# A two-helix minibinder against a Gordonia polyketide cyclase

The binder covers a largely hydrophobic surface on a polyketide cyclase from Gordonia. Most of this surface is formed by strands bearing aromatic and small aliphatic side chains. Beside them lies a helical patch of phenylalanine, methionine and leucine, and several positively charged residues dot the site.

Target sequence: MTTSAASRDFSEEIRIDADRDRVWAVLSDPATMPEASPELFAVTRRHGPFKVGERFVGWNRRGAVVWPTVNRVLSVDPGRELSWLTKTSGAVWTYTLTEDDGATILRETRQMPSGAPRFATMFGDALLGGMANHADELETHVSATLAWIKARTES

Starting binder sequence: NLEGLSPKERKEEILLRKGISLMKRFQARVKAAIKAAKSGADFEKKLAKVRADMLDEFESLFI

Structure prediction before any mutation:
Amino acid sequence: MTTSAASRDFSEEIRIDADRDRVWAVLSDPATMPEASPELFAVTRRHGPFKVGERFVGWNRRGAVVWPTVNRVLSVDPGRELSWLTKTSGAVWTYTLTEDDGATILRETRQMPSGAPRFATMFGDALLGGMANHADELETHVSATLAWIKARTES
Amino acid sequence: NLEGLSPKERKEEILLRKGISLMKRFQARVKAAIKAAKSGADFEKKLAKVRADMLDEFESLFI
Repeated sequence: MTTSAASRDFSEEIRIDADRDRVWAVLSDPATMPEASPELFAVTRRHGPFKVGERFVGWNRRGAVVWPTVNRVLSVDPGRELSWLTKTSGAVWTYTLTEDDGATILRETRQMPSGAPRFATMFGDALLGGMANHADELETHVSATLAWIKARTES
Repeated sequence: NLEGLSPKERKEEILLRKGISLMKRFQARVKAAIKAAKSGADFEKKLAKVRADMLDEFESLFI
């Protein structure tokens, strides 16, 4: 049960002038998120395409603060959906692709179905300006990530 | 203090203590890398080593 602004769900979408297969190729490239994200700068994972059940570590920075996230891939549906759980924060990140008159609507969604672990809340309060503040930053980051993917796909 | 906690509460408190300890050690090593780095490239190399050294501990905490 979500009980605070820090644990709120949010989503954004963007229209990309390319078909779903082209958008998927960019989205599903493991190098995309570290390039597209304002805070994720590196990923440590197995070689090859994303696989359901795979765990990977995301490395994040904000100024002088660096922190890891531990993630597990929930779905890989080519041309339709990519999703993972960030176990360290409790966030479920989902990208969905739908066709719109020859183009693609790419939607990025964050859900926090079980809220954040206590240590994540303490870390956010100590180093990130609070969990609600960090959630505000993440919501802004969603727009930037979508814009990067759009620009990359259409270039 | 773990006395008087239910099994569920005890597990959560142990996880919290381990997470705080691990994160404190990680942040200390990042700060040391910042102080020791001779350049931006040297910092990235030192940071990569800190990440590699502590990877298993972070993964183990969230099995």

The binder has 63 residues, arranged as two helices and a short tail. Its first helix runs from the target's helical patch, around R118, F119 and M122, to the strand residues V66 and P68. Its second helix crosses target F41, T44, V57 and W59, and the tail reaches the target loop containing K87 and T88.

All structures and outcomes here are model predictions, so experiments could show something different. Each variant makes one change to the baseline, meaning the best design so far, and is compared with it.

## Variant 1: I to P at position 63

With I changed to P at position 63, the design ranks lower than the baseline. I63, the binder's last residue, makes a backbone hydrogen bond to target K87. Proline restricts the backbone and has no amide hydrogen, so it may alter how the tail lies. The variant cannot be placed reliably on the target, however, which leaves the cause open. The baseline keeps I63.

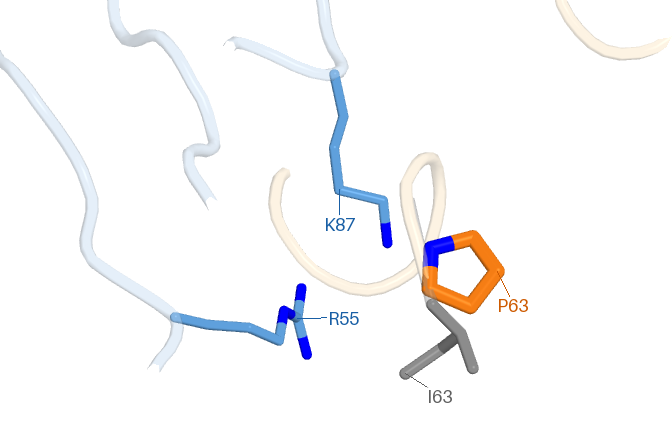
I to P at position 63 near target R55 and K87, with the old side chain in gray, the new one in orange and target residues in blue. Dashes in these pictures mark polar contacts in a single prediction; only those that persist from model to model count as bonds in the text.

## Variant 2: F to I at position 26

Changing F to I at position 26 makes predicted binding far weaker. F26, on the first helix, rests against target W59, V66 and P68, whereas the isoleucine variant has no dependable bound model. Isoleucine is also hydrophobic, but it is shorter and branches near the backbone, so it probably cannot replace a flat ring lying against tryptophan and proline. F26 stays.

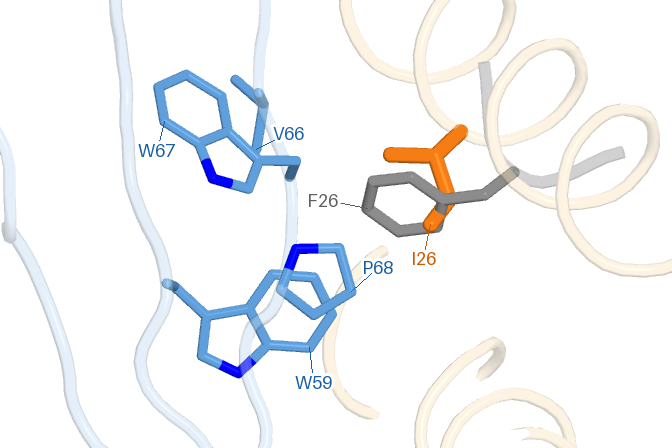
F to I at position 26, with target W59, V66, W67 and P68.

## Variant 3: R to M at position 51

The variant with R to M at position 51 is inferior by the score. R51, on the second helix, lies against the target aromatics F41 and W59. With methionine, the binder's placement becomes uncertain. Methionine preserves a long, flexible chain but lacks the flat, charged guanidinium group, which may interact favorably with those rings. The change is dropped.

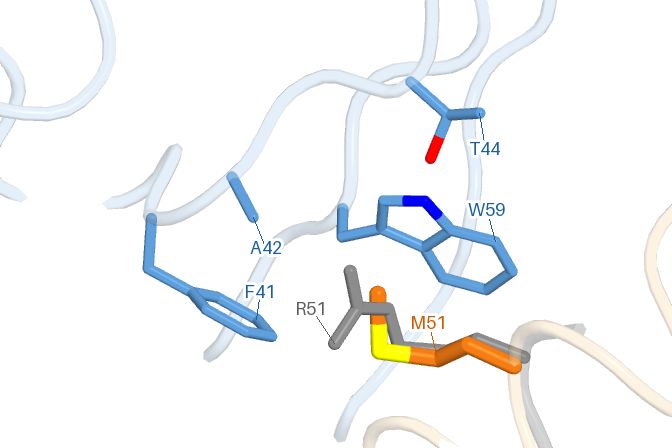
R to M at position 51, beside target F41, A42, T44 and W59.

## Variant 4: R to I at position 51

When position 51 goes from R to I, the modelled interaction gets much weaker. No trustworthy arrangement emerges to show what replaces arginine's contacts with target F41 and W59. Isoleucine lacks both the charge and the reach of arginine, which could explain why it fares worse than methionine. R51 is retained.

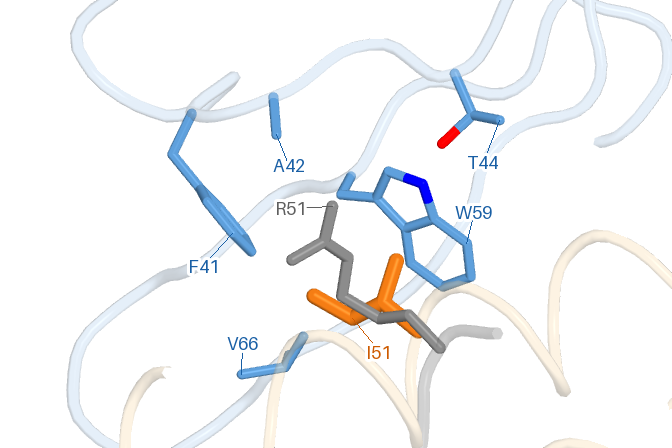
R to I at position 51, overlaid on the baseline's pose, with target F41, A42, T44, W59 and V66.

## Variant 5: F to S at position 26

F to S at position 26 ranks far lower. The ring that meets target W59, V66 and P68 is gone, and the prediction does not settle on a bound position. A small, polar serine would be expected to leave this patch poorly covered. Together with the isoleucine result, this suggests a need for a broad aromatic side chain, and F26 remains.

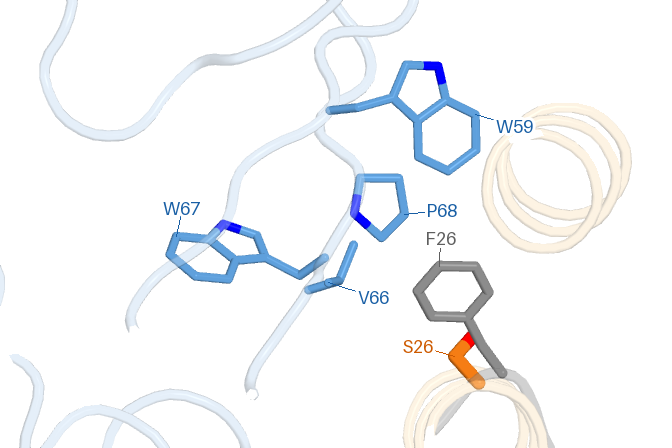
F to S at position 26, superimposed on the baseline's pose, among target W59, V66, W67 and P68.

## Variant 6: I to R at position 34

After the change from I to R at position 34, predicted binding is far stronger. I34, on the first helix, only grazes target A64 in a loop. Arginine lies against A64 and hydrogen-bonds to its backbone, and on the other helix binder E59 gains a backbone hydrogen bond to target R55.

A long side chain tipped with hydrogen-bond donors plausibly suits a loop whose backbone isoleucine cannot engage. This variant becomes the baseline, and R34 is carried forward.

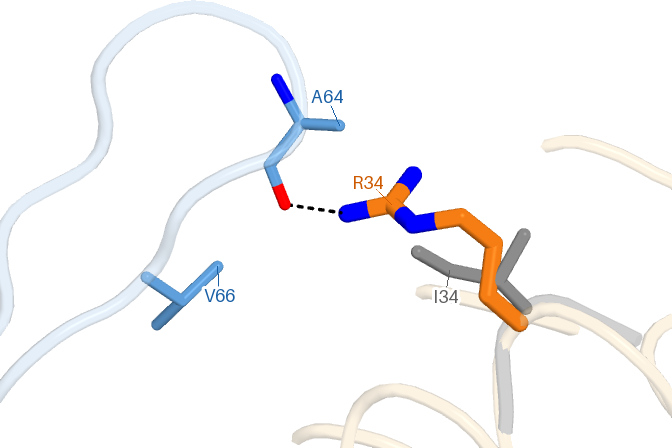
I to R at position 34, with target A64 and V66.

## Variant 7: L to K at position 55

Changing L to K at position 55 leaves the ranking about the same. L55, on the second helix, contacts target T44 and V57. Lysine keeps only T44, and binder E59 also stops resting against V57. The hydrocarbon part of lysine may stand in for leucine well enough here. The baseline keeps L55.

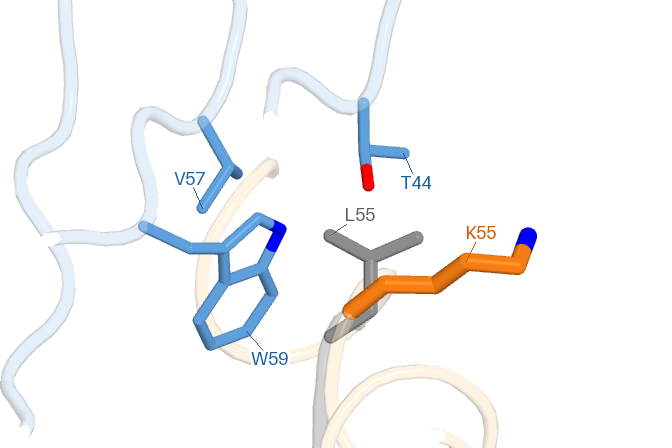
L to K at position 55, near target T44, V57 and W59.

## Variant 8: V to W at position 30

V to W at position 30 is greatly inferior by the score. V30, on the first helix, sits against target V66, which binder F26, Q27 and L47 also contact. The tryptophan variant yields no reliable complex. Its bulky indole probably does not fit in such a closely occupied space, and V30 stays.

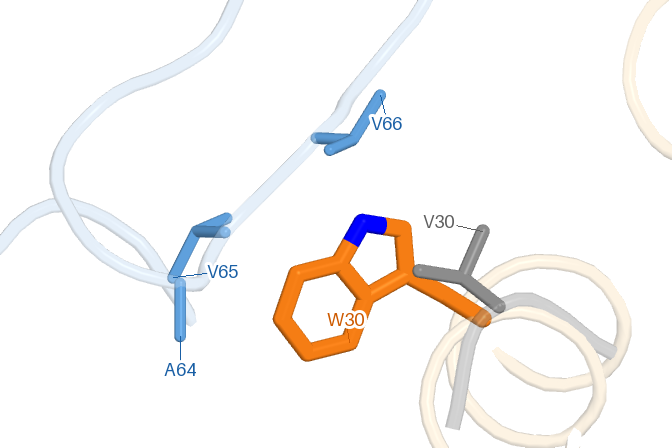
V to W at position 30, overlaid on the baseline's pose, with target A64, V65 and V66.

## Variant 9: L to D at position 47

With L changed to D at position 47, the modelled interaction gets far weaker. L47, on the second helix, makes nonpolar contact with target F41 and V66, while the aspartate variant's position on the target is unresolved. Burying a carboxylate against these side chains would probably cost its hydration without supplying a polar partner. L47 is kept.

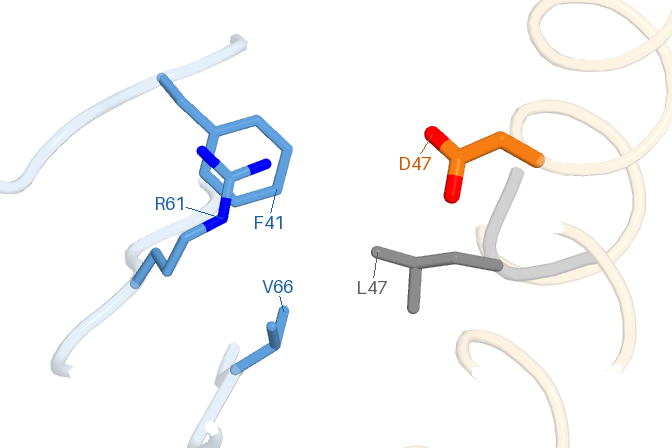
L to D at position 47, beside target F41, R61 and V66.

## Variant 10: I to G at position 20

Going from I to G at position 20 leaves predicted binding essentially unchanged. I20, on the first helix, leans on target M122, whereas glycine only brushes F119 and M122. This side chain appears to contribute little, perhaps because binder L16 and M23 also cover the helical patch. The change is not carried forward.

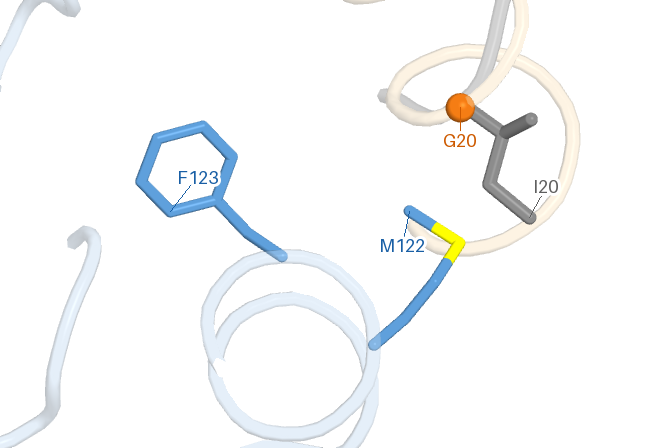
I to G at position 20, with target M122 and F123.

## Variant 11: R to N at position 51

The design with R to N at position 51 ranks much lower. In place of arginine's contacts with target F41 and W59, there is again no well-defined binding mode. Asparagine is polar but short and neutral, so polarity alone seems insufficient. All three replacements fit the idea that these rings favor a long, cationic side chain. R51 stays.

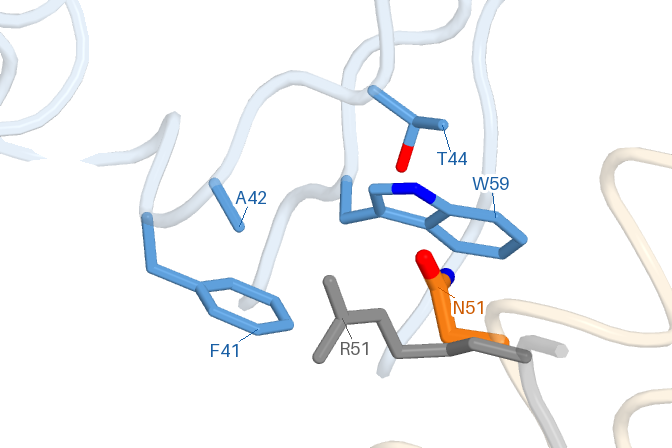
R to N at position 51, superimposed on the baseline's pose, with target F41, A42, T44 and W59.

## Variant 12: E to D at position 44

E to D at position 44 is about level with the baseline by the score. At this position on the second helix, either acid forms a salt bridge with target R61. The flexible arginine can presumably accommodate the shorter partner. E44 remains in the baseline.

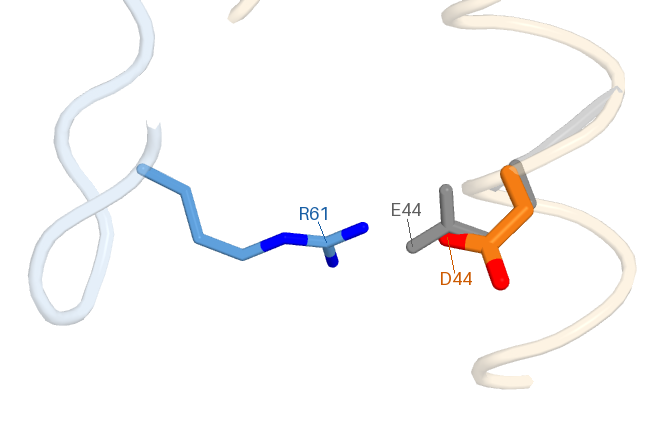
E to D at position 44, next to target R61.

## Variant 13: F to V at position 62

When position 62 changes from F to V, the modelled interaction holds roughly steady. F62, in the tail, contacts target V70, T88 and F119 and makes a backbone hydrogen bond to K87. Valine has no lasting contact with the target. Binder L47 also loses its packing against target F41, as does E59 against V57.

Meanwhile, the neighboring binder residue I63 picks up target T88 and F119, which may offset these losses. The baseline keeps F62.

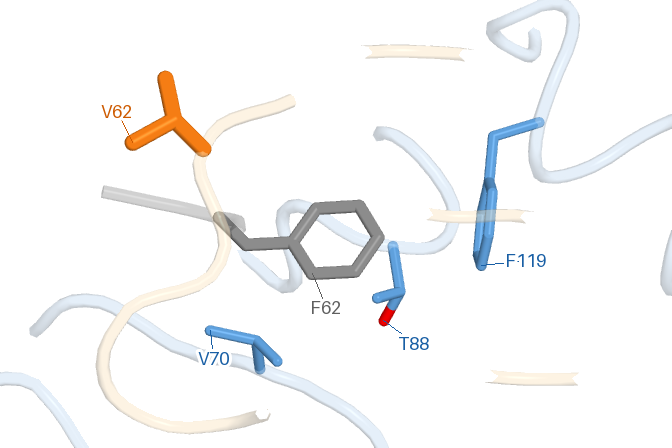
F to V at position 62, with target V70, T88 and F119.

## Variant 14: I to P at position 63

I to P at position 63, now made on the baseline containing R34, ranks higher. Proline keeps isoleucine's backbone hydrogen bond to target K87, and binder F62 gains a backbone hydrogen bond to target R55. A stiffer tail may help position that bond.

The same change ranks lower in variant 1, and the two backgrounds differ only at position 34. One reading is that proline helps only once R34 has secured the binder's placement. P63 joins the baseline.

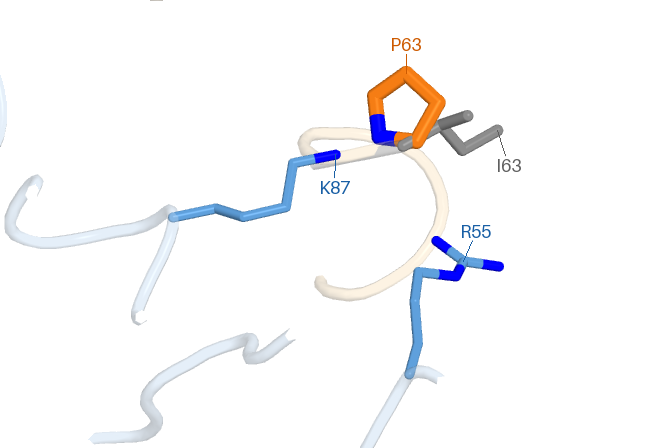
I to P at position 63, shown with target R55 and K87.

## Variant 15: E to D at position 12

Changing E to D at position 12 makes no appreciable difference to predicted binding. Neither side chain at this position on the first helix is in consistent contact with the target, and the charge is conserved, so little effect is expected. E12 is retained.

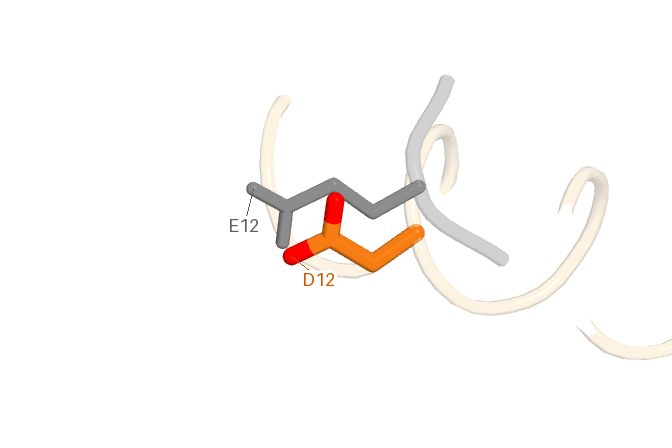
E to D at position 12, with no target residue close enough to be drawn.

## Variant 16: F to I at position 58

The variant with F to I at position 58 ranks about equal to the baseline. F58, on the second helix, rests against target P68. Isoleucine keeps that contact and also touches target W59. An aliphatic side chain therefore seems adequate here, in contrast to position 26. The baseline keeps F58.

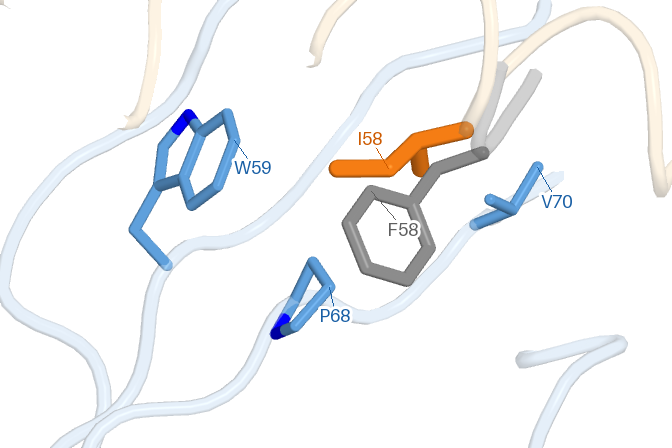
F to I at position 58, near target W59, P68 and V70.

## The resulting design

The best design overall is variant 14, which combines I to R at position 34 with I to P at position 63. It ranks far higher than the starting design, and its interface is predicted with confidence.

Final binder sequence: NLEGLSPKERKEEILLRKGISLMKRFQARVKAARKAAKSGADFEKKLAKVRADMLDEFESLFP

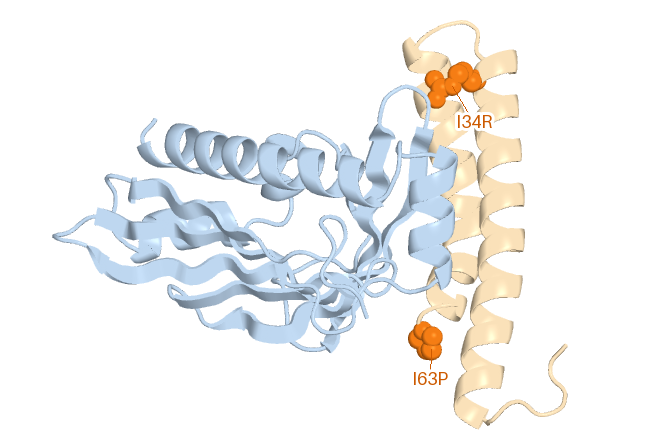
The whole final complex, with the target in pale blue, the binder in pale orange and the changed side chains R34 and P63 as orange spheres.

## What this target wants from a binder

The predictions favor a close fit over target F41, W59, V66 and P68. On the binder, this means an aromatic ring at position 26, a compact hydrophobic residue at 30, a nonpolar side chain such as leucine at 47 and arginine at 51. They also favor arginine at 34, reaching the backbone of target A64, and proline at 63 when R34 is present.

The other tested binder positions are more permissive in the models. Either acid serves at 44 opposite target R61, and the individual changes at 12, 20, 55, 58 and 62 have little effect. Binder E13, L16, M23, Q27 and E59 also contact the target, but no variant tests their importance.

The predictions argue against replacing the ring at position 26 with a smaller side chain, adding a bulky one at 30, putting a negative charge at 47, or exchanging the arginine at 51 for a shorter, neutral residue.